User: What stands out on the target, a DUF3848 domain-containing protein from Oscillibacter, at the site where this two-helix minibinder docks?

Reply: An exposed phenylalanine, a broad aromatic face that greasy side chains can cover. Charged residues lie around it, so the site asks for both oil and charge. Every structure and every effect on binding discussed here is a computed prediction; none has been measured at the bench.

User: Here are the starting sequences.
Target: MTQTAMTADEVREALRRKLQERWNTYSAEILRRPSTEIFDRADEIAAARFCYEQLTENLTSYPAEYLEYLLRFQNPLSVVQDQWISEQNVDYSDEFEHTLWTIQNERAAEQGYPLDPECKPEQSGPSMC
Starting binder: QRRRRMSREELIRYILRKLSVVIDFLEEAGADPEQLYDLLEEAFEIIRAIAEGRGGDGDWRIQ
Which contacts matter at the outset?

Reply: The phenylalanine is the target's F39. The binder's I15 and K18 on helix 1, and L39 and I46 on helix 2, all lie against it. Further along helix 1, the binder's F25 sits among the target's W23, S27, I30 and I45, and the binder's E28 forms a salt bridge with the target's R49. This binder is the first current lead.

User: Take D24→L/D38→Q. Does this double replacement sacrifice predicted binding strength?

Reply: Yes, some strength is predicted to be lost, and the lead stays. In the lead, the binder's D24 on helix 1 lightly touches the target's R49, and its D38 on helix 2 grazes the target's S35. The variant has no reliable modelled placement, so its new contacts can't be read. One inference is that leucine gives up a negative charge near a positive arginine, but the two changes aren't separated.

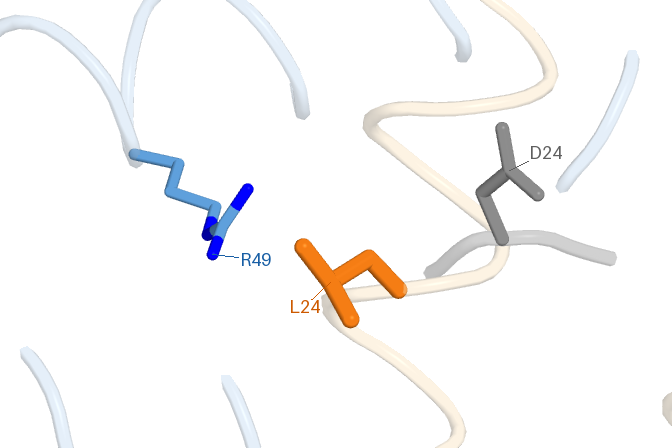
Binder D24→L beside the target's R49, with the old side chain gray, the new one orange and the target residue blue. The close-ups each come from a single predicted structure, whose polar contacts are dashed; only those that persist from model to model count as bonds in the text.

User: Next is K18→N, on helix 1. Is predicted binding enhanced?

Reply: No, it is diminished, so K18 stays. The lysine's long chain lies along the target's F39 and A42, with the acidic D40 and D43 nearby. The asparagine variant isn't placed dependably. Asparagine is shorter and uncharged, so it probably offers less to both the greasy surface and the acids.

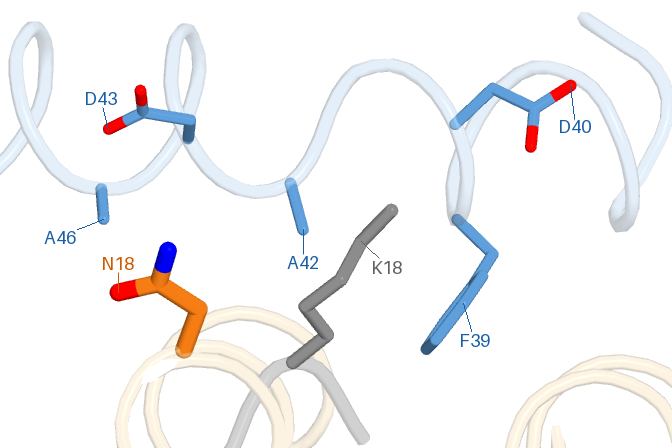
Binder K18→N near the target's F39, D40, A42, D43 and A46.

User: What verdict do the predictions give A29→W/Q63→N?

Reply: Unfavourable: binding is expected to go down, and neither replacement is kept. A29 is a small helix 1 residue resting on the target's L31, while Q63, in the binder's tail, has no lasting contact with the target. The model can't settle the variant's pose. Tryptophan's bulk may be hard to fit where alanine sat, though this round doesn't isolate it.

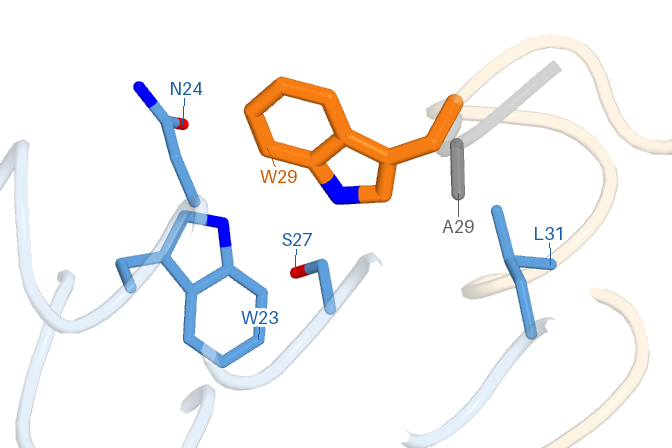
Binder A29→W, laid onto the earlier design's pose, near the target's W23, N24, S27 and L31.

User: How does K18→R/A43→L/I62→T rank against the current lead?

Reply: About level in predicted binding, so the lead is unchanged. K18 touches the target's F39 and A42; A43 on helix 2 and I62 in the tail have no steady contact. No trustworthy pose shows what replaces them. Arginine, unlike asparagine, keeps a long, positively charged chain near the target's acids, which may be why this set holds its ground.

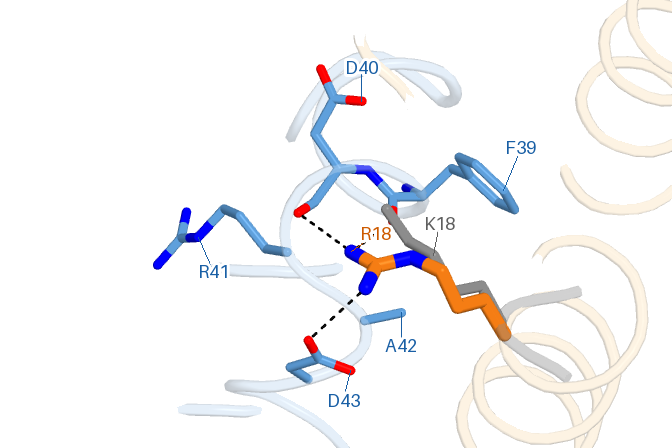
Binder K18→R near the target's F39, D40, R41, A42 and D43.

User: If E42→I/Q63→N goes into the binder, is the complex predicted to be more or less stable?

Reply: More stable, by a large margin. Both replacements carry forward into a new current lead. On helix 2, E42 rests only on the target's T36; I42 reaches S35, T36 and F39. Residue 63 touches nothing steadily before or after. Trading a charge for a greasy side chain beside an aromatic ring plausibly helps, although the pair is only tested together.

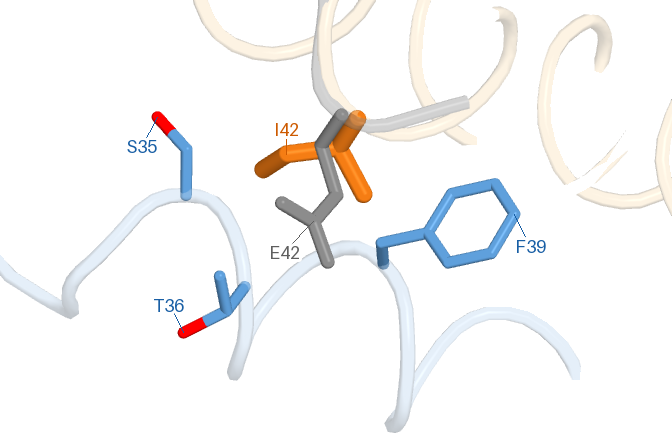
Binder E42→I against the target's S35, T36 and F39.

User: From that lead, does I15→V/F25→R/E28→F sacrifice predicted strength?

Reply: Yes, heavily, and none of the three is adopted. All sit on helix 1: I15 against the target's F39, F25 among W23, S27, I30 and I45, and E28 paired with R49. The variant's own contacts can't be trusted. Putting a charged arginine in F25's largely greasy surroundings is a likely problem, but the blame can't be divided among the three.

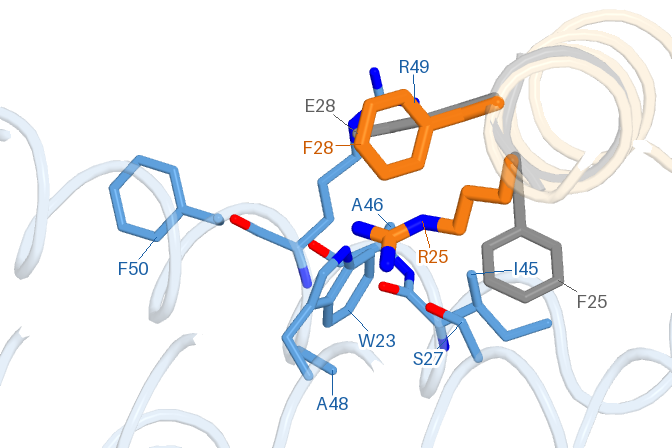
Binder F25→R and E28→F, laid onto the earlier design's pose, near the target's W23, S27, I45, A46, A48, R49 and F50.

User: Is predicted binding enhanced by K18→H?

Reply: No, it is greatly diminished, and K18 remains. This is a lone replacement, so the loss belongs to it. The lysine's contacts with the target's F39 and A42 have no dependable counterpart in the model. Histidine is shorter than lysine and usually mostly uncharged at neutral pH, so it is probably a poor stand-in near the target's D40 and D43.

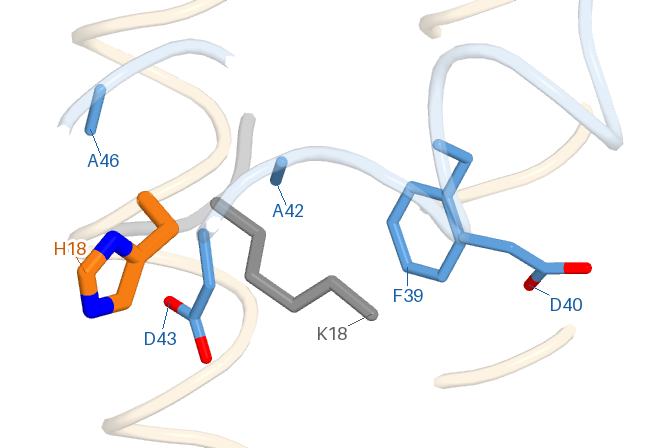
Binder K18→H near the target's F39, D40, A42, D43 and A46.

User: Position 29 comes up again, now as A29→Q. What is the verdict?

Reply: Favourable: binding is predicted to improve, and Q29 joins the current lead. Alanine and glutamine both rest on the target's L31, so the listed contacts don't explain the gain. As the only replacement in the round, though, glutamine gets the credit.

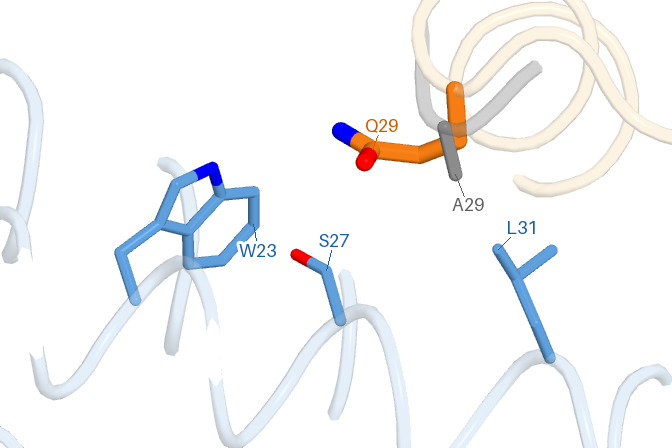
Binder A29→Q beside the target's W23, S27 and L31.

User: How does D24→E rank against this newer lead?

Reply: Level with it in predicted binding, so D24 stays. The glutamate does more locally, turning a light touch on the target's R49 into a salt bridge. The binder's D38 also gains a hydrogen bond to the target's S35, while its Y14 no longer rests on the target's D43. That loss may offset the gains; an added salt bridge doesn't guarantee a better prediction.

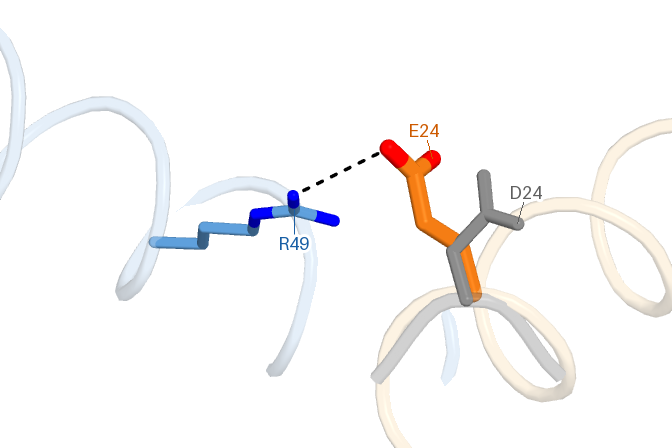
Binder D24→E beside the target's R49.

User: With L26→F/E28→K, is the complex predicted to be more or less stable?

Reply: About equally stable, and the lead is unchanged. On helix 1, L26 barely meets the target's L31, whereas F26 covers both L31 and I38. E28 gives up its salt bridge with the target's R49, and K28 sits against that arginine with the same charge. Contacts by the binder's Y14, L39 and A43 also drop away. The added aromatic surface may compensate for the charge clash.

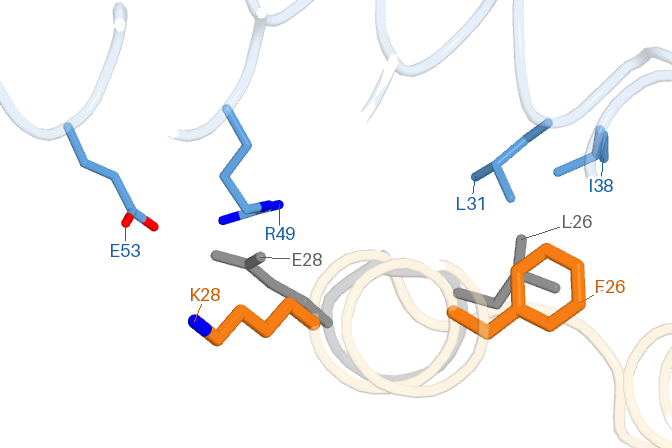
Binder L26→F and E28→K near the target's L31, I38, R49 and E53.

User: Does K18→L/Q29→F sacrifice predicted strength?

Reply: Yes, by a wide margin, and neither is kept. K18 now hydrogen-bonds to the backbone of the target's F39 as well as lying on F39 and A42; Q29 rests on L31. The variant can't be placed with confidence. Leucine can't supply lysine's charge or that hydrogen bond, but this round alone can't say which replacement does the harm.

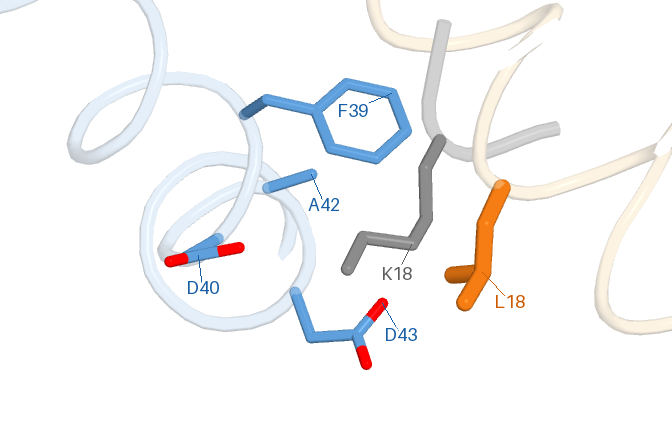
Binder K18→L, laid onto the earlier design's pose, near the target's F39, D40, A42 and D43.

User: Then try K18→L by itself. Is predicted binding enhanced?

Reply: No, again it is greatly diminished, and K18 stays. The leucine is enough to cause a large predicted loss without any change at position 29. No reliable pose shows its contacts, but the likely reason is the missing charge and hydrogen bond: leucine is greasy enough for F39, yet has nothing polar to offer.

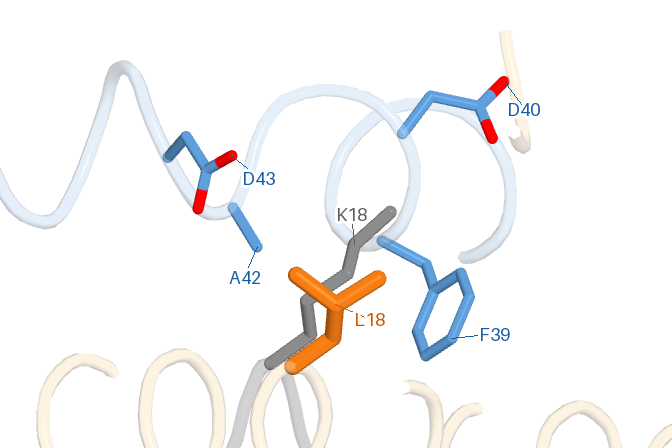
Binder K18→L alone, near the target's F39, D40, A42 and D43.

User: What verdict for F25→M/E28→A?

Reply: Strongly unfavourable: binding is expected to fall far, and the lead holds. F25 sits among the target's W23, S27, I30 and I45, and E28 pairs with R49. The variant's contacts are unresolved. Methionine is greasy but not aromatic, and alanine can't form the salt bridge; either could contribute, and the round doesn't separate them.

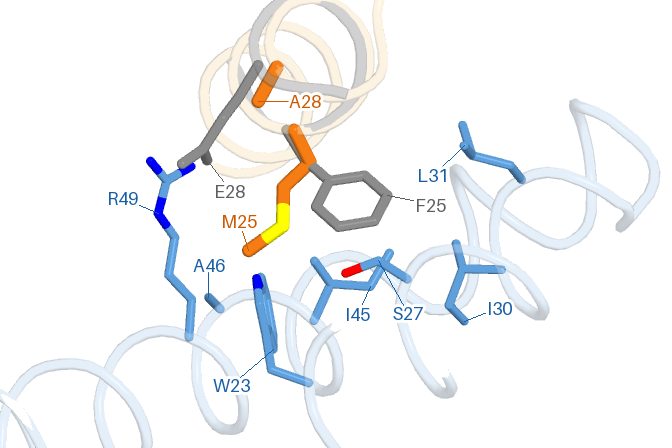
Binder F25→M and E28→A, laid onto the earlier design's pose, near the target's W23, S27, I30, L31, I45, A46 and R49.

User: How does L19→I/L39→S rank against the current lead?

Reply: Far below it in predicted binding, so both leucines stay. On helix 1, I19 settles on the target's F39, which L19 only grazes, and the binder's V22 reaches F39 too. But I15 loses F39, and on helix 2 S39 keeps only a faint touch on the target's S35, where L39 covers both S35 and F39. Small, polar serine is a plausible weak point, though it isn't tested alone.

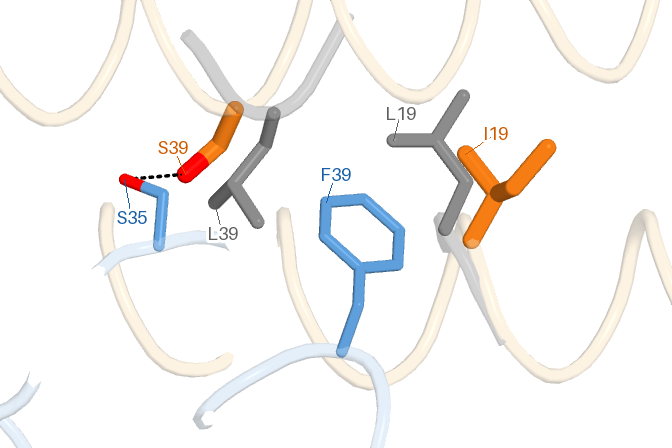
Binder L19→I and L39→S near the target's S35 and F39.

User: If V22→T/L40→Y/A43→F goes in, more or less stable?

Reply: Much less stable, by prediction, and nothing is adopted. On helix 1, T22 keeps the target's I38 but loses A42. On helix 2, F43 loses the contact A43 has with F39, and residue 40 touches nothing steadily either way. The binder's R17 gains a salt bridge with the target's D43, which evidently isn't enough. Threonine's added polarity may hurt at a greasy spot, but the three changes are entangled.

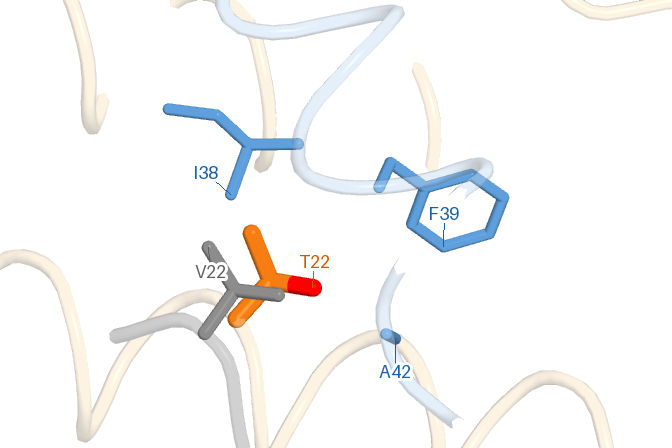
Binder V22→T near the target's I38, F39 and A42.

User: A43→F returns in I15→L/A43→F/I46→R. Does this set sacrifice predicted strength?

Reply: No, strength is essentially preserved, but without a gain the lead stays. L15, F43 and R46 all keep contact with the target's F39, and L19 joins them. R46, on helix 2, also forms a salt bridge with the target's D40. Arginine's long chain can plausibly lie on the ring while its charge meets the acid, yet the overall prediction doesn't rise.

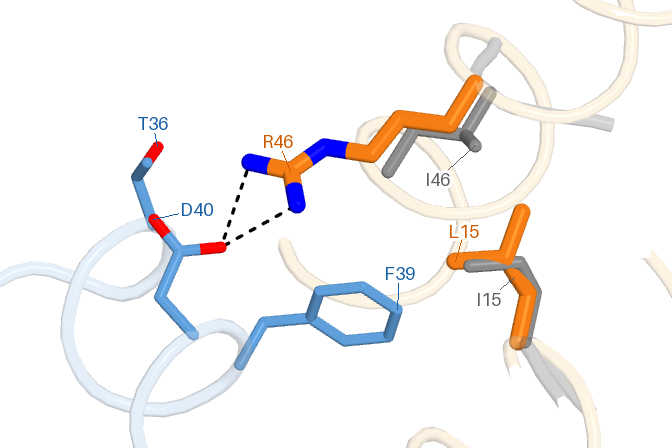
Binder I15→L and I46→R near the target's T36, F39 and D40.

User: Is predicted binding enhanced by L26→R/D38→S/I42→N?

Reply: No, it is greatly diminished, and the lead is kept. L26 and D38 only graze the target's L31 and S35, but I42 lies firmly on S35, T36 and F39. The variant has no dependable pose. Polar asparagine is a likely poor match for that aromatic surface, though the other two replacements may share the blame.

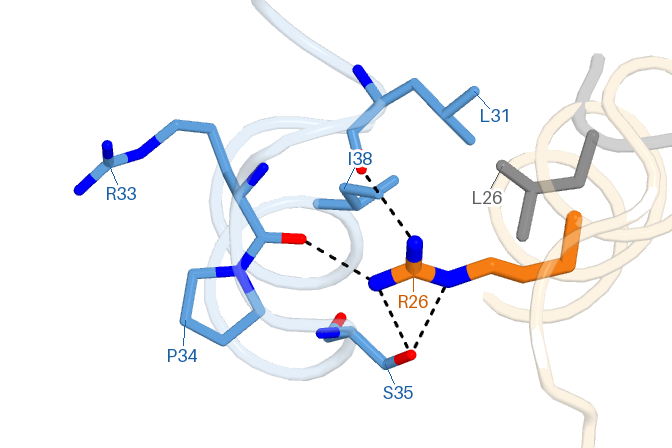
Binder L26→R near the target's L31, R33, P34, S35 and I38.

User: What verdict for D24→S/Q35→R/L39→M?

Reply: Favourable: binding is predicted to improve, and all three become part of the current lead. S24 hydrogen-bonds to the target's R49. At the start of helix 2, Q35 bonds to the backbone of the target's L31; R35 keeps that bond and adds the backbone of R33 and S35 itself. M39 holds S35 and F39 and adds I38. The binder's D38 also bonds to S35, while I15 loses F39. More hydrogen bonds and a flexible, greasy methionine plausibly help, but the credit is shared.

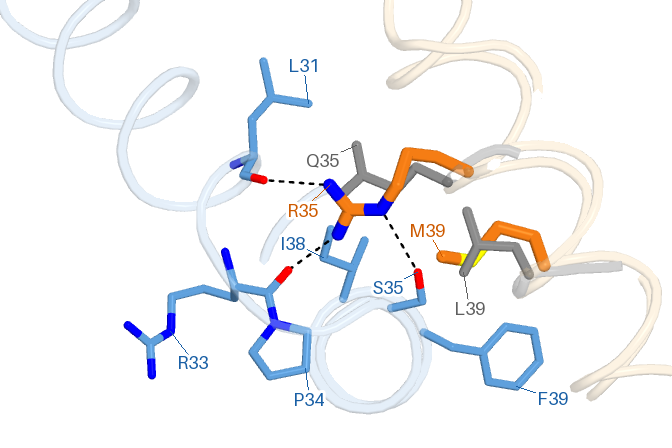
Binder Q35→R and L39→M near the target's L31, R33, P34, S35, I38 and F39.

User: So which design finishes on top?

Reply: This last one, predicted to bind far better than the start. It carries D24→S, A29→Q, Q35→R, L39→M, E42→I and Q63→N.
Final binder: QRRRRMSREELIRYILRKLSVVISFLEEQGADPERLYDMLEIAFEIIRAIAEGRGGDGDWRIN

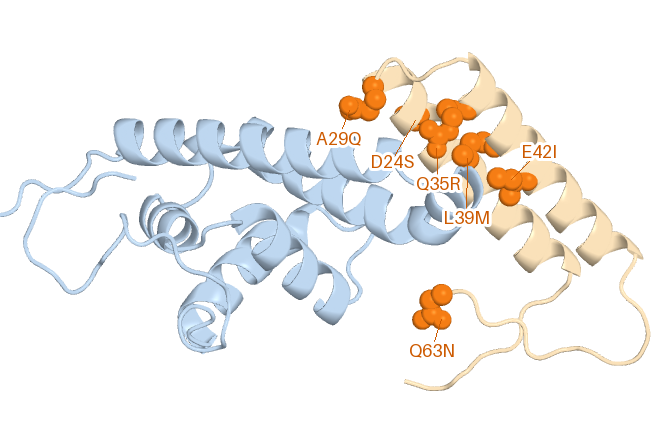
The whole final complex, with the target pale blue, the binder pale orange, and the side chains that differ from the start shown as orange spheres.

User: What does this target want from a binder?

Reply: Above all, the predictions favor greasy cover for the target's F39. On helix 2, that means isoleucine at 42 and leucine or methionine at 39; the sets that put asparagine or serine there fall far. Position 46 accepts isoleucine, or apparently arginine, which can also pair with D40.

On helix 1, keep lysine at 18. Asparagine, histidine and leucine each lose on their own, while arginine holds level in a set, so a long, positively charged chain looks best. Keep phenylalanine at 25: both sets that replace it fail badly, although E28 changes with it each time. E28 itself is less certain, since lysine there holds level alongside L26→F.

Glutamine suits position 29, and tryptophan looks risky. Near the target's L31, R33 and S35, hydrogen-bonding side chains such as R35 and D38 appear useful, with their separate shares unproven. The main things to avoid are polar replacements on the F39 surface, loss of the charge at 18, and the assumption that one new salt bridge will improve the whole.